The target is a NifU family protein from an Actinomycetota bacterium, possibly a single domain of it: MTPEPSPTGLDAGLDAVRVFLGPDGADVTPTGWDPASGRLALRLELAGAECPECVIPQPMLGELMLGAIAEHAPEVQGVDLDDPRETDPAFTGH

The starting binder was a 65-residue minibinder: NFRVRMLKKEIKKVIKEAKKIKSVSKDEVLLADILEELVEKSDNERYLETVLKKLQRMKKRLENQ

Predicted structure:
């Protein structure tokens, strides 16, 4: 469990997102929650993914995650997704 | 762009077909509805092609359950 209590329904929201991540071998990990701002920090896990580019691209993925999670946890108002496809040199190279 | 319009139409068709399949879950319907809305805002062919492939794979899995 995180030190800060997660929103009720977060686990159900993450499971909803995994419906589209799991078949690619991808996953999502919550890394922070700020109840004052309603912002949820998530990390996209691609270590198990054979086709990282088959995962829905940004910015669609972040918006999809927010919509799915907010349906289950309405206090979530924004998602800050750490997407290695945008930050890791292995993905951002030529 | 004709390609973008055709991809959006195909995405909507696959979503409609998948929602008719008996095994579809509430979360699959939720994700499909969100994607349909996001797809309408996009003009990026690669993004639309990726979404279409994912929805086609989902539909195929549902058909086999």

The site was largely hydrophobic, built around the target's Phe20, Met60 and Leu64, with a loop at Ile56, Pro57 and Gln58 and polar edges at Asp24 and His72. The binder covered it with helices 2 and 3. All structures and outcomes here were computed by comparing modelled complexes, and none was measured. Each candidate was compared with the parent sequence, meaning the best design up to that point. Residues belong to the binder unless marked as the target's.

## Candidate 1

Leu38→Phe, Ser42→Asn and Met58→Glu were together computed to be unfavorable. On helix 2, Phe38 reached target Pro59 but gave up target Leu64, while Asn42 in the following loop only grazed target Met60, as serine had. On helix 3, position 58 moved from target Phe20 to Pro23. Either loss of hydrophobic packing could have been responsible.

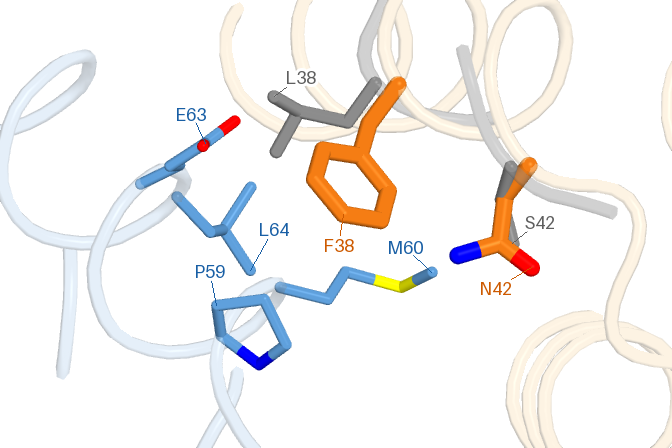
Leu38→Phe and Ser42→Asn near target Pro59, Met60, Glu63 and Leu64, with old side chains gray, new ones orange and target residues blue. In every panel, a dashed line is a polar contact in that particular model; some don't hold up in repeat predictions, and the text doesn't count them.

## Candidate 2

Leu30→Tyr, Val51→Phe and Arg61→Ile were predicted to weaken binding greatly. Leu30 had rested on target Ala68 and Glu71, Val51 on target Met60, and Arg61 on target Pro23. The candidate had no reliable placement, so its contacts could not be read. Two new aromatic rings may have crowded the interface.

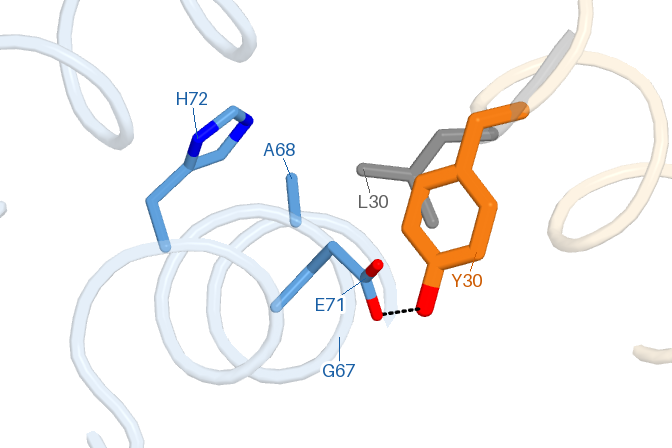
Leu30→Tyr beside target Gly67, Ala68, Glu71 and His72.

## Candidate 3

With Ile34→Val, Ser42→Thr and Tyr47→Phe, predicted binding was essentially unchanged. The shorter Val34 lost target Ala68, while Thr42 gained packing against target Met60. Phe47, on helix 3, could not make tyrosine's hydrogen bond to the backbone of target Gln58, but lay against target Ile56, Pro57 and Met60. The gains and losses may have cancelled.

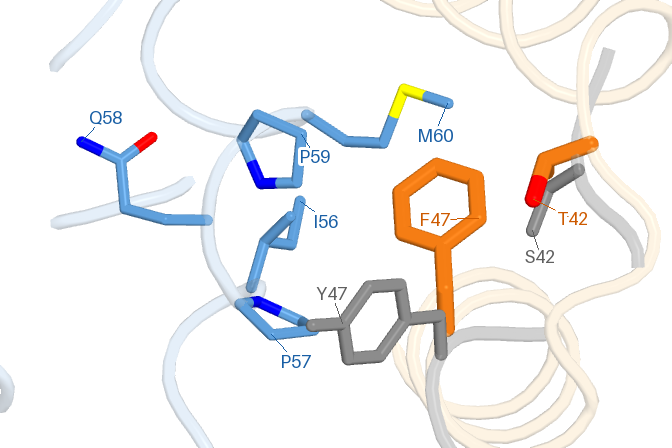
Tyr47→Phe and Ser42→Thr along target residues Ile56 to Met60.

## Candidate 4

Leu31→Trp with Thr50→Tyr was computed to be strongly unfavorable. Leu31 had sat in the middle of the site among target Val19, Phe20 and Leu64, and Thr50 against target Pro57. No dependable binding arrangement emerged, plausibly because one or both rings needed more room than was available.

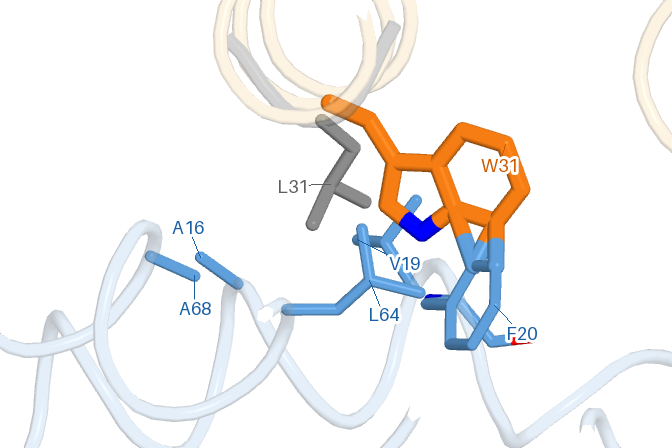
Leu31→Trp among target Ala16, Val19, Phe20, Leu64 and Ala68.

## Candidate 5

Asp27→Glu, Leu30→Met and Tyr47→Asp were computed to be about neutral. Glu27 traded target Ala16 and a hydrogen bond to target His72 for contact with target Val19. Met30 kept leucine's partners, and Asp47 retained only target Pro57. Lys54 gained a hydrogen bond to the backbone of target Phe20, perhaps compensating. For a second time, Tyr47 appeared dispensable.

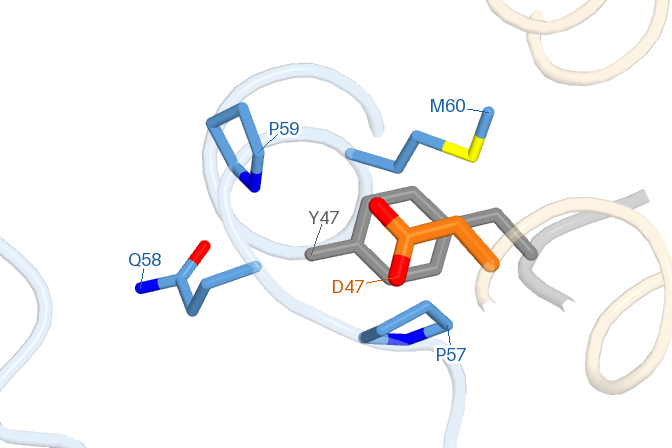
Tyr47→Asp beside target Pro57, Gln58, Pro59 and Met60.

## Candidate 6

The pair Leu31→Phe and Arg61→Asp was predicted to weaken binding. Phe31 reached further than leucine, adding target Ala16, Val17 and Ala68 while leaving Val19. However, Leu55 and Met58 both came off target Phe20, and Asp61 lost target Pro23. The ring may have pried helix 3 away, or the new acid may have been repelled by target Asp24.

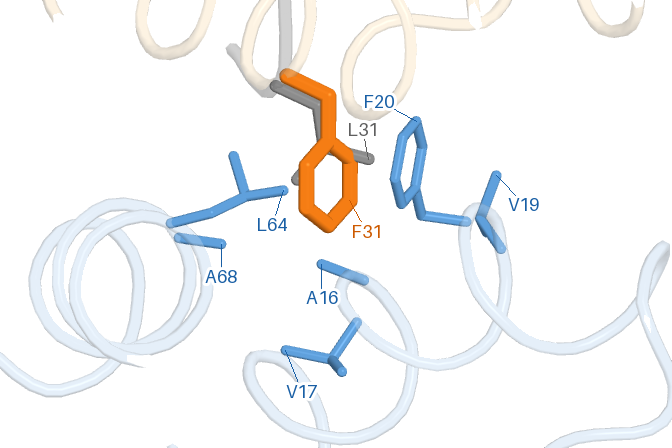
Leu31→Phe among target Ala16, Val17, Val19, Phe20, Leu64 and Ala68.

## Candidate 7

Combining Leu31→Trp, Leu35→Trp and Val39→Met was computed to be highly unfavorable. Leu35, one turn along helix 2 from Leu31, had touched target Phe20, Ile56 and Leu64, whereas Val39 had only skimmed target Met60. As with the earlier Trp31 candidate, the complex could not be modelled confidently, suggesting an overfilled centre.

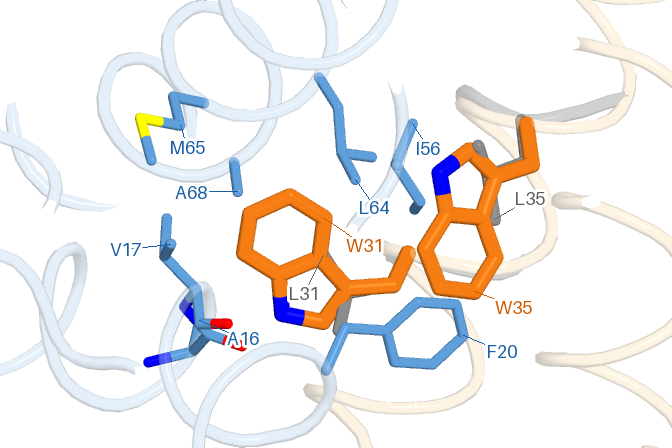
Leu31→Trp and Leu35→Trp, laid onto the parent's pose, near target Phe20, Ile56 and Leu64.

## Candidate 8

Glu28→Asp and Leu31→Glu were predicted to weaken binding sharply. Both original residues had touched target Val19, and the candidate found no convincing position on the target. Glu31 was the likelier cause, since burying a carboxylate beside target Phe20 and Leu64 would strip away its water without supplying a polar partner.

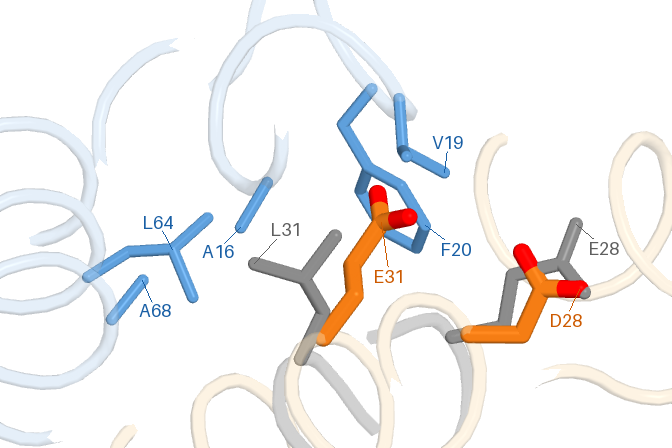
Leu31→Glu and Glu28→Asp, laid onto the parent's pose, near target Val19, Phe20 and Leu64.

## Candidate 9

Glu28→Ala plus Leu30→Ala was computed to be unfavorable. Ala28 hardly reached target Val19, and Ala30 lost target Ala68 and only brushed Glu71. Leu35 also slipped off target Leu64. Shortening both helix 2 side chains probably left too much of the site's rim uncovered.

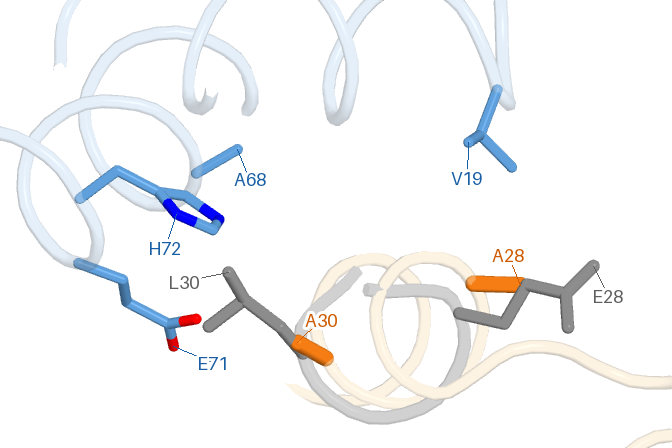
Leu30→Ala and Glu28→Ala near target Val19, Ala68, Glu71 and His72.

## Candidate 10

Ser42→Glu and Tyr47→His were predicted to strengthen binding, and both were carried into the new parent sequence. Glu42 packed against target Met60, which serine had scarcely reached, presumably using the carbon portion of its side chain. His47 kept target Pro57 but let go of Gln58. Leu35, Thr50 and Lys54 picked up target Met60, Cys54 and Phe20, respectively. A closer overall fit may explain the gain, though the two edits could not be separated.

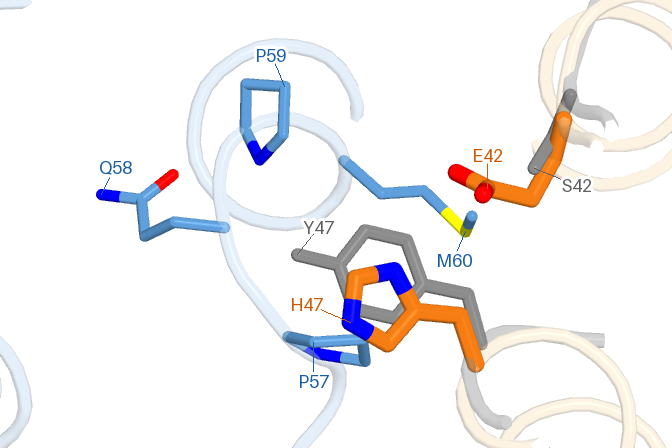
Tyr47→His and Ser42→Glu beside target Pro57, Gln58, Pro59 and Met60.

## Candidate 11

For Asp27→His with Leu35→Asp, the computed effect was very unfavorable. His27 lost the hydrogen bond to target His72. Asp35 abandoned target Phe20, Ile56, Met60 and Leu64 and ended up near the like charge of target Glu63. The whole binder shifted, pulling Leu30 off the target. An acid in a hydrophobic position was the probable trigger.

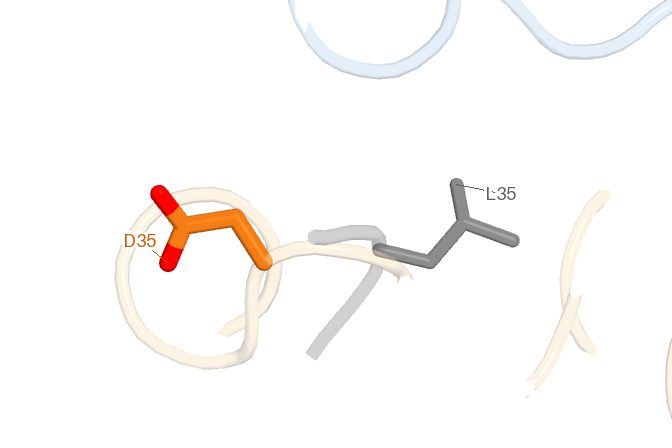
Leu35→Asp, with the old binder laid onto the new pose and no target residue close enough to draw.

## Candidate 12

Lys54→Tyr and Met58→Leu, both on helix 3, were predicted to weaken binding. Tyr54 still touched target Phe20 and Ile56, and traded a hydrogen bond to the backbone of target Cys54 for one to that of Phe20. Being uncharged, it could not replace lysine's salt bridge with target Asp24. Leu58 also lost methionine's hold on target Phe20, so either edit may have been costly.

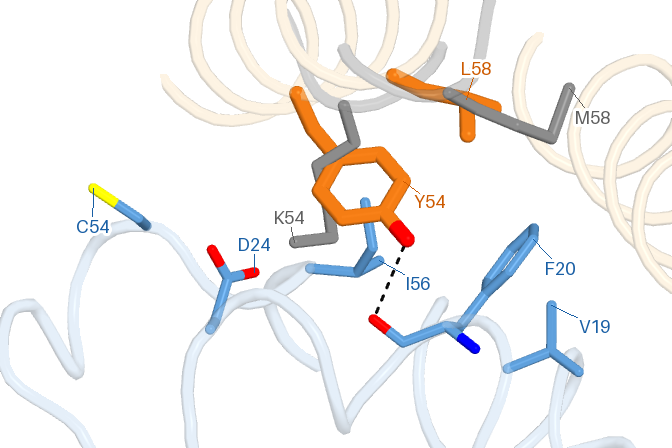
Lys54→Tyr and Met58→Leu near target Val19, Phe20, Asp24, Cys54 and Ile56.

## Candidate 13

A large predicted weakening of binding followed Glu28→Lys and Leu35→Phe. Lys28 still touched target Val19, and Phe35 kept target Phe20, Ile56 and Leu64, losing only Met60. Leu55 came off target Phe20. These modest differences did not explain the size of the drop, although a rigid ring may have fitted poorly.

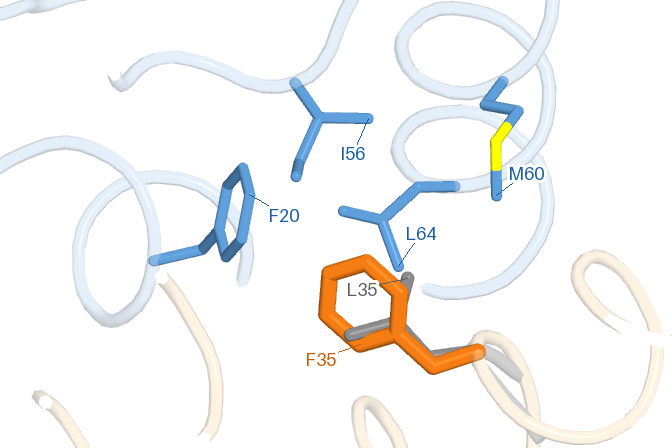
Leu35→Phe among target Phe20, Ile56, Met60 and Leu64.

## Candidate 14

Ile34→His together with Met58→Ile was computed to be markedly unfavorable. Ile34 had spanned target Leu64, Gly67 and Ala68, a shallow nonpolar patch. His34 formed a hydrogen bond to the backbone of target Gly67 but lost both other partners. Since Ile58 still touched target Phe20, the polar ring at position 34 seemed the likelier problem.

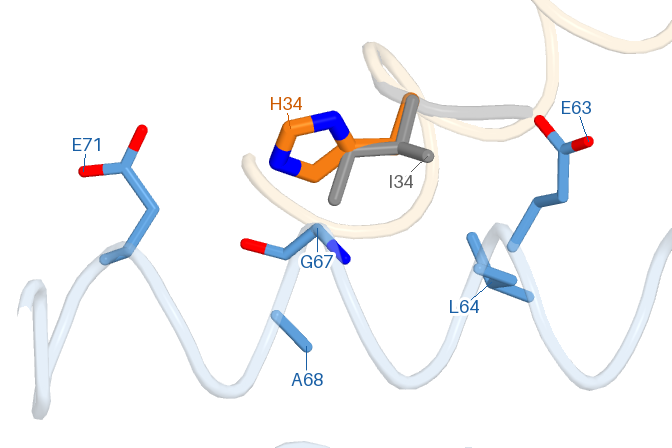
Ile34→His against target Glu63, Leu64, Gly67, Ala68 and Glu71.

## Candidate 15

Glu28→Arg and Leu35→Ala were predicted to weaken binding substantially. Arg28 stayed on target Val19, but Ala35 kept only a faint contact with target Leu64, and Leu55 again left target Phe20. Replacing leucine with a methyl group probably opened a cavity in the hydrophobic centre.

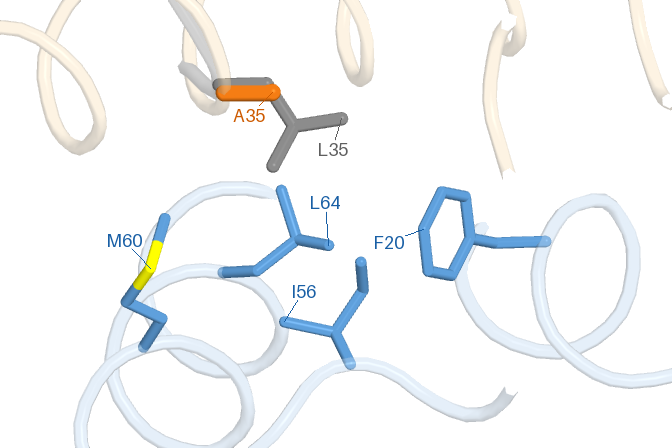
Leu35→Ala facing target Phe20, Ile56, Met60 and Leu64.

## Candidate 16

Asn1→Ser with Leu31→Ile was computed to be favorable, and this candidate became the parent sequence. The N-terminal residue had no lasting target contact in either form, which pointed toward position 31. Ile31 kept target Phe20 and Leu64 but released Val19. Thr50 moved from target Pro57 to Ile56, Arg61 touched target Pro23, and Leu35 lost target Ile56 and Met60. The contacts gave no clear reason for the gain, though isoleucine's branching may have suited the space better.

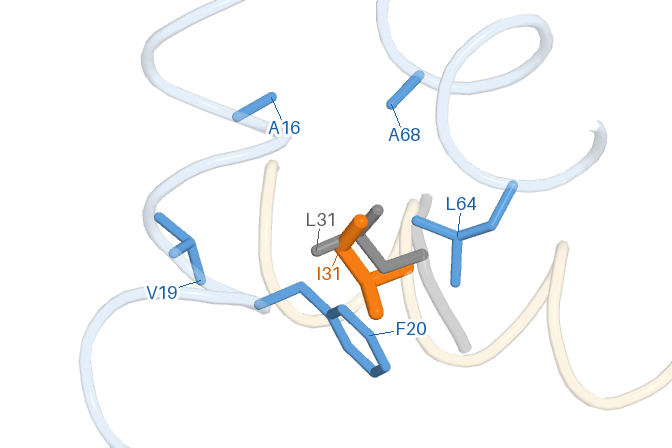
Leu31→Ile among target Ala16, Val19, Phe20, Leu64 and Ala68.

## Candidate 17

Glu28→Thr, Thr50→Val and Lys53→Gly were predicted to strengthen binding, and all three entered the parent sequence. Position 28 only grazed target Val19 before and after, and position 53 made no steady contact. Val50 kept target Cys54 and Ile56 and added Pro57. Exchanging threonine's hydroxyl for a methyl plausibly suited this nonpolar stretch, though it was not tested alone. Met58 also regained target Phe20, while Lys41 lost a salt bridge with target Glu63.

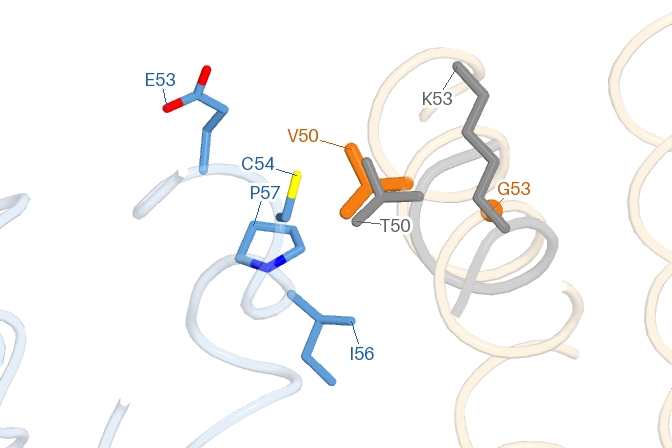
Thr50→Val and Lys53→Gly near target Glu53, Cys54, Ile56 and Pro57.

## Candidate 18

Thr28→Leu and Leu35→Phe were computed to be strongly unfavorable. Leu28 packed against target Val19, and Phe35 added target Ile56 and Met60 to leucine's contact with Leu64. The contacts did not account for the loss. Still, Phe35 had now fared badly alongside two different edits, suggesting that the ring touched more of the target without fitting it.

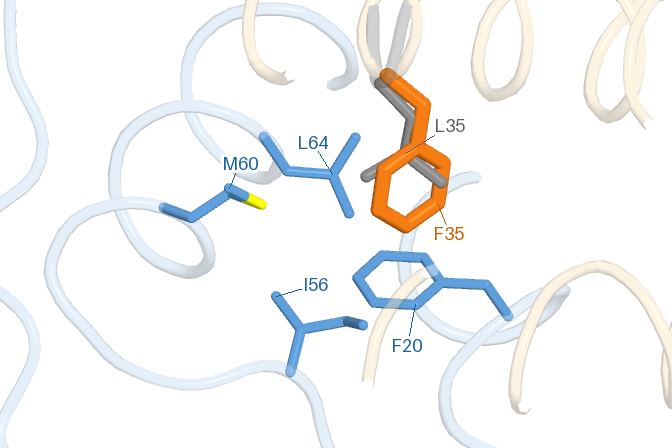
Leu35→Phe beside target Phe20, Ile56, Met60 and Leu64.

## Candidate 19

Lys13→Gln and Val24→Ala made no appreciable difference to predicted binding, so the parent sequence stayed. Neither position, on helix 1 and the following loop respectively, engaged the target before or after. Elsewhere, Leu35 gained target Phe20 as Met58 lost it, and Lys41 recovered its salt bridge with target Glu63.

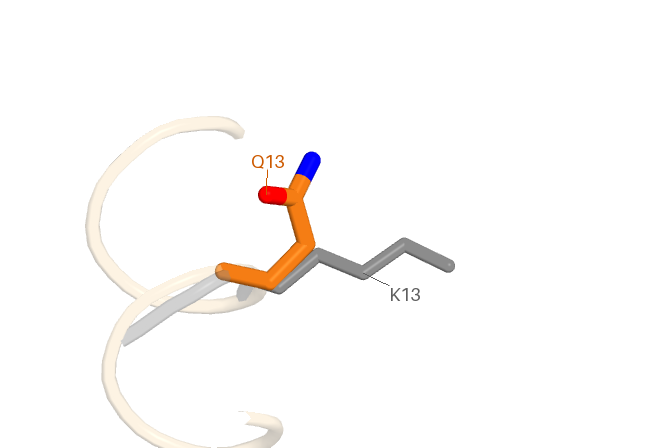
Lys13→Gln, with no target residue close enough to draw.

## The resulting design

The overall best was candidate 17: SFRVRMLKKEIKKVIKEAKKIKSVSKDTVLIADILEELVEKEDNERHLEVVLGKLQRMKKRLENQ

It carried Asn1→Ser, Glu28→Thr, Leu31→Ile, Ser42→Glu, Tyr47→His, Thr50→Val and Lys53→Gly. Its interface was modelled with confidence, and it was predicted to bind much more strongly than the starting design.

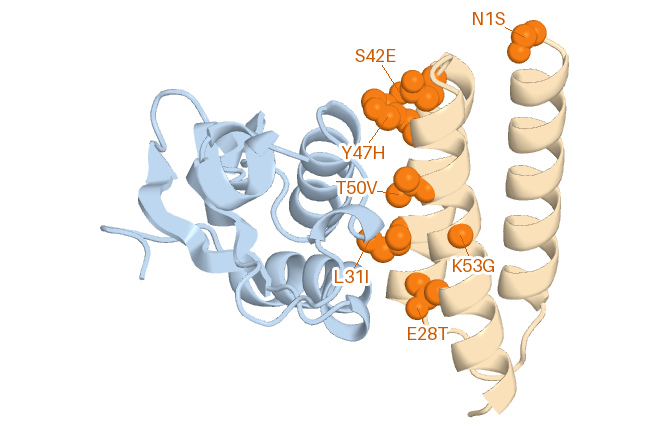
The whole final complex, with the target pale blue, the binder pale orange and side chains that differ from the start as orange spheres.

## What the target wants

The predictions favored medium-sized aliphatic side chains along helix 2, with Ile31, Ile34, Leu35 and Leu38 surrounding target Leu64, Ile31 also meeting target Phe20, and Leu38 meeting target Met60. Position 35 looked especially selective, as every candidate replacing its leucine fared far worse. Valine was tolerated at 34, and at 30 leucine or methionine covered target Ala68 and Glu71.

On helix 3, the favored design had valines at 50 and 51 against the target's Cys54 to Met60 stretch, Met58 on target Phe20, Arg61 on target Pro23, and the positive charges of Lys54 and Arg57 paired with target Asp24. The edges were more forgiving. Glu42 and His47 were favored as a pair, and the hydrogen bonds of Asp27 and Tyr47 could be lost without a net penalty.

Because edits always came in groups, these preferences remain inferences. The predictions argued against aromatic rings or acids at 31 and 35, a polar ring at 34, alanine at 35, and giving up the charge at 54. They favored a well-fitting hydrophobic centre over larger side chains that merely touched more of the target.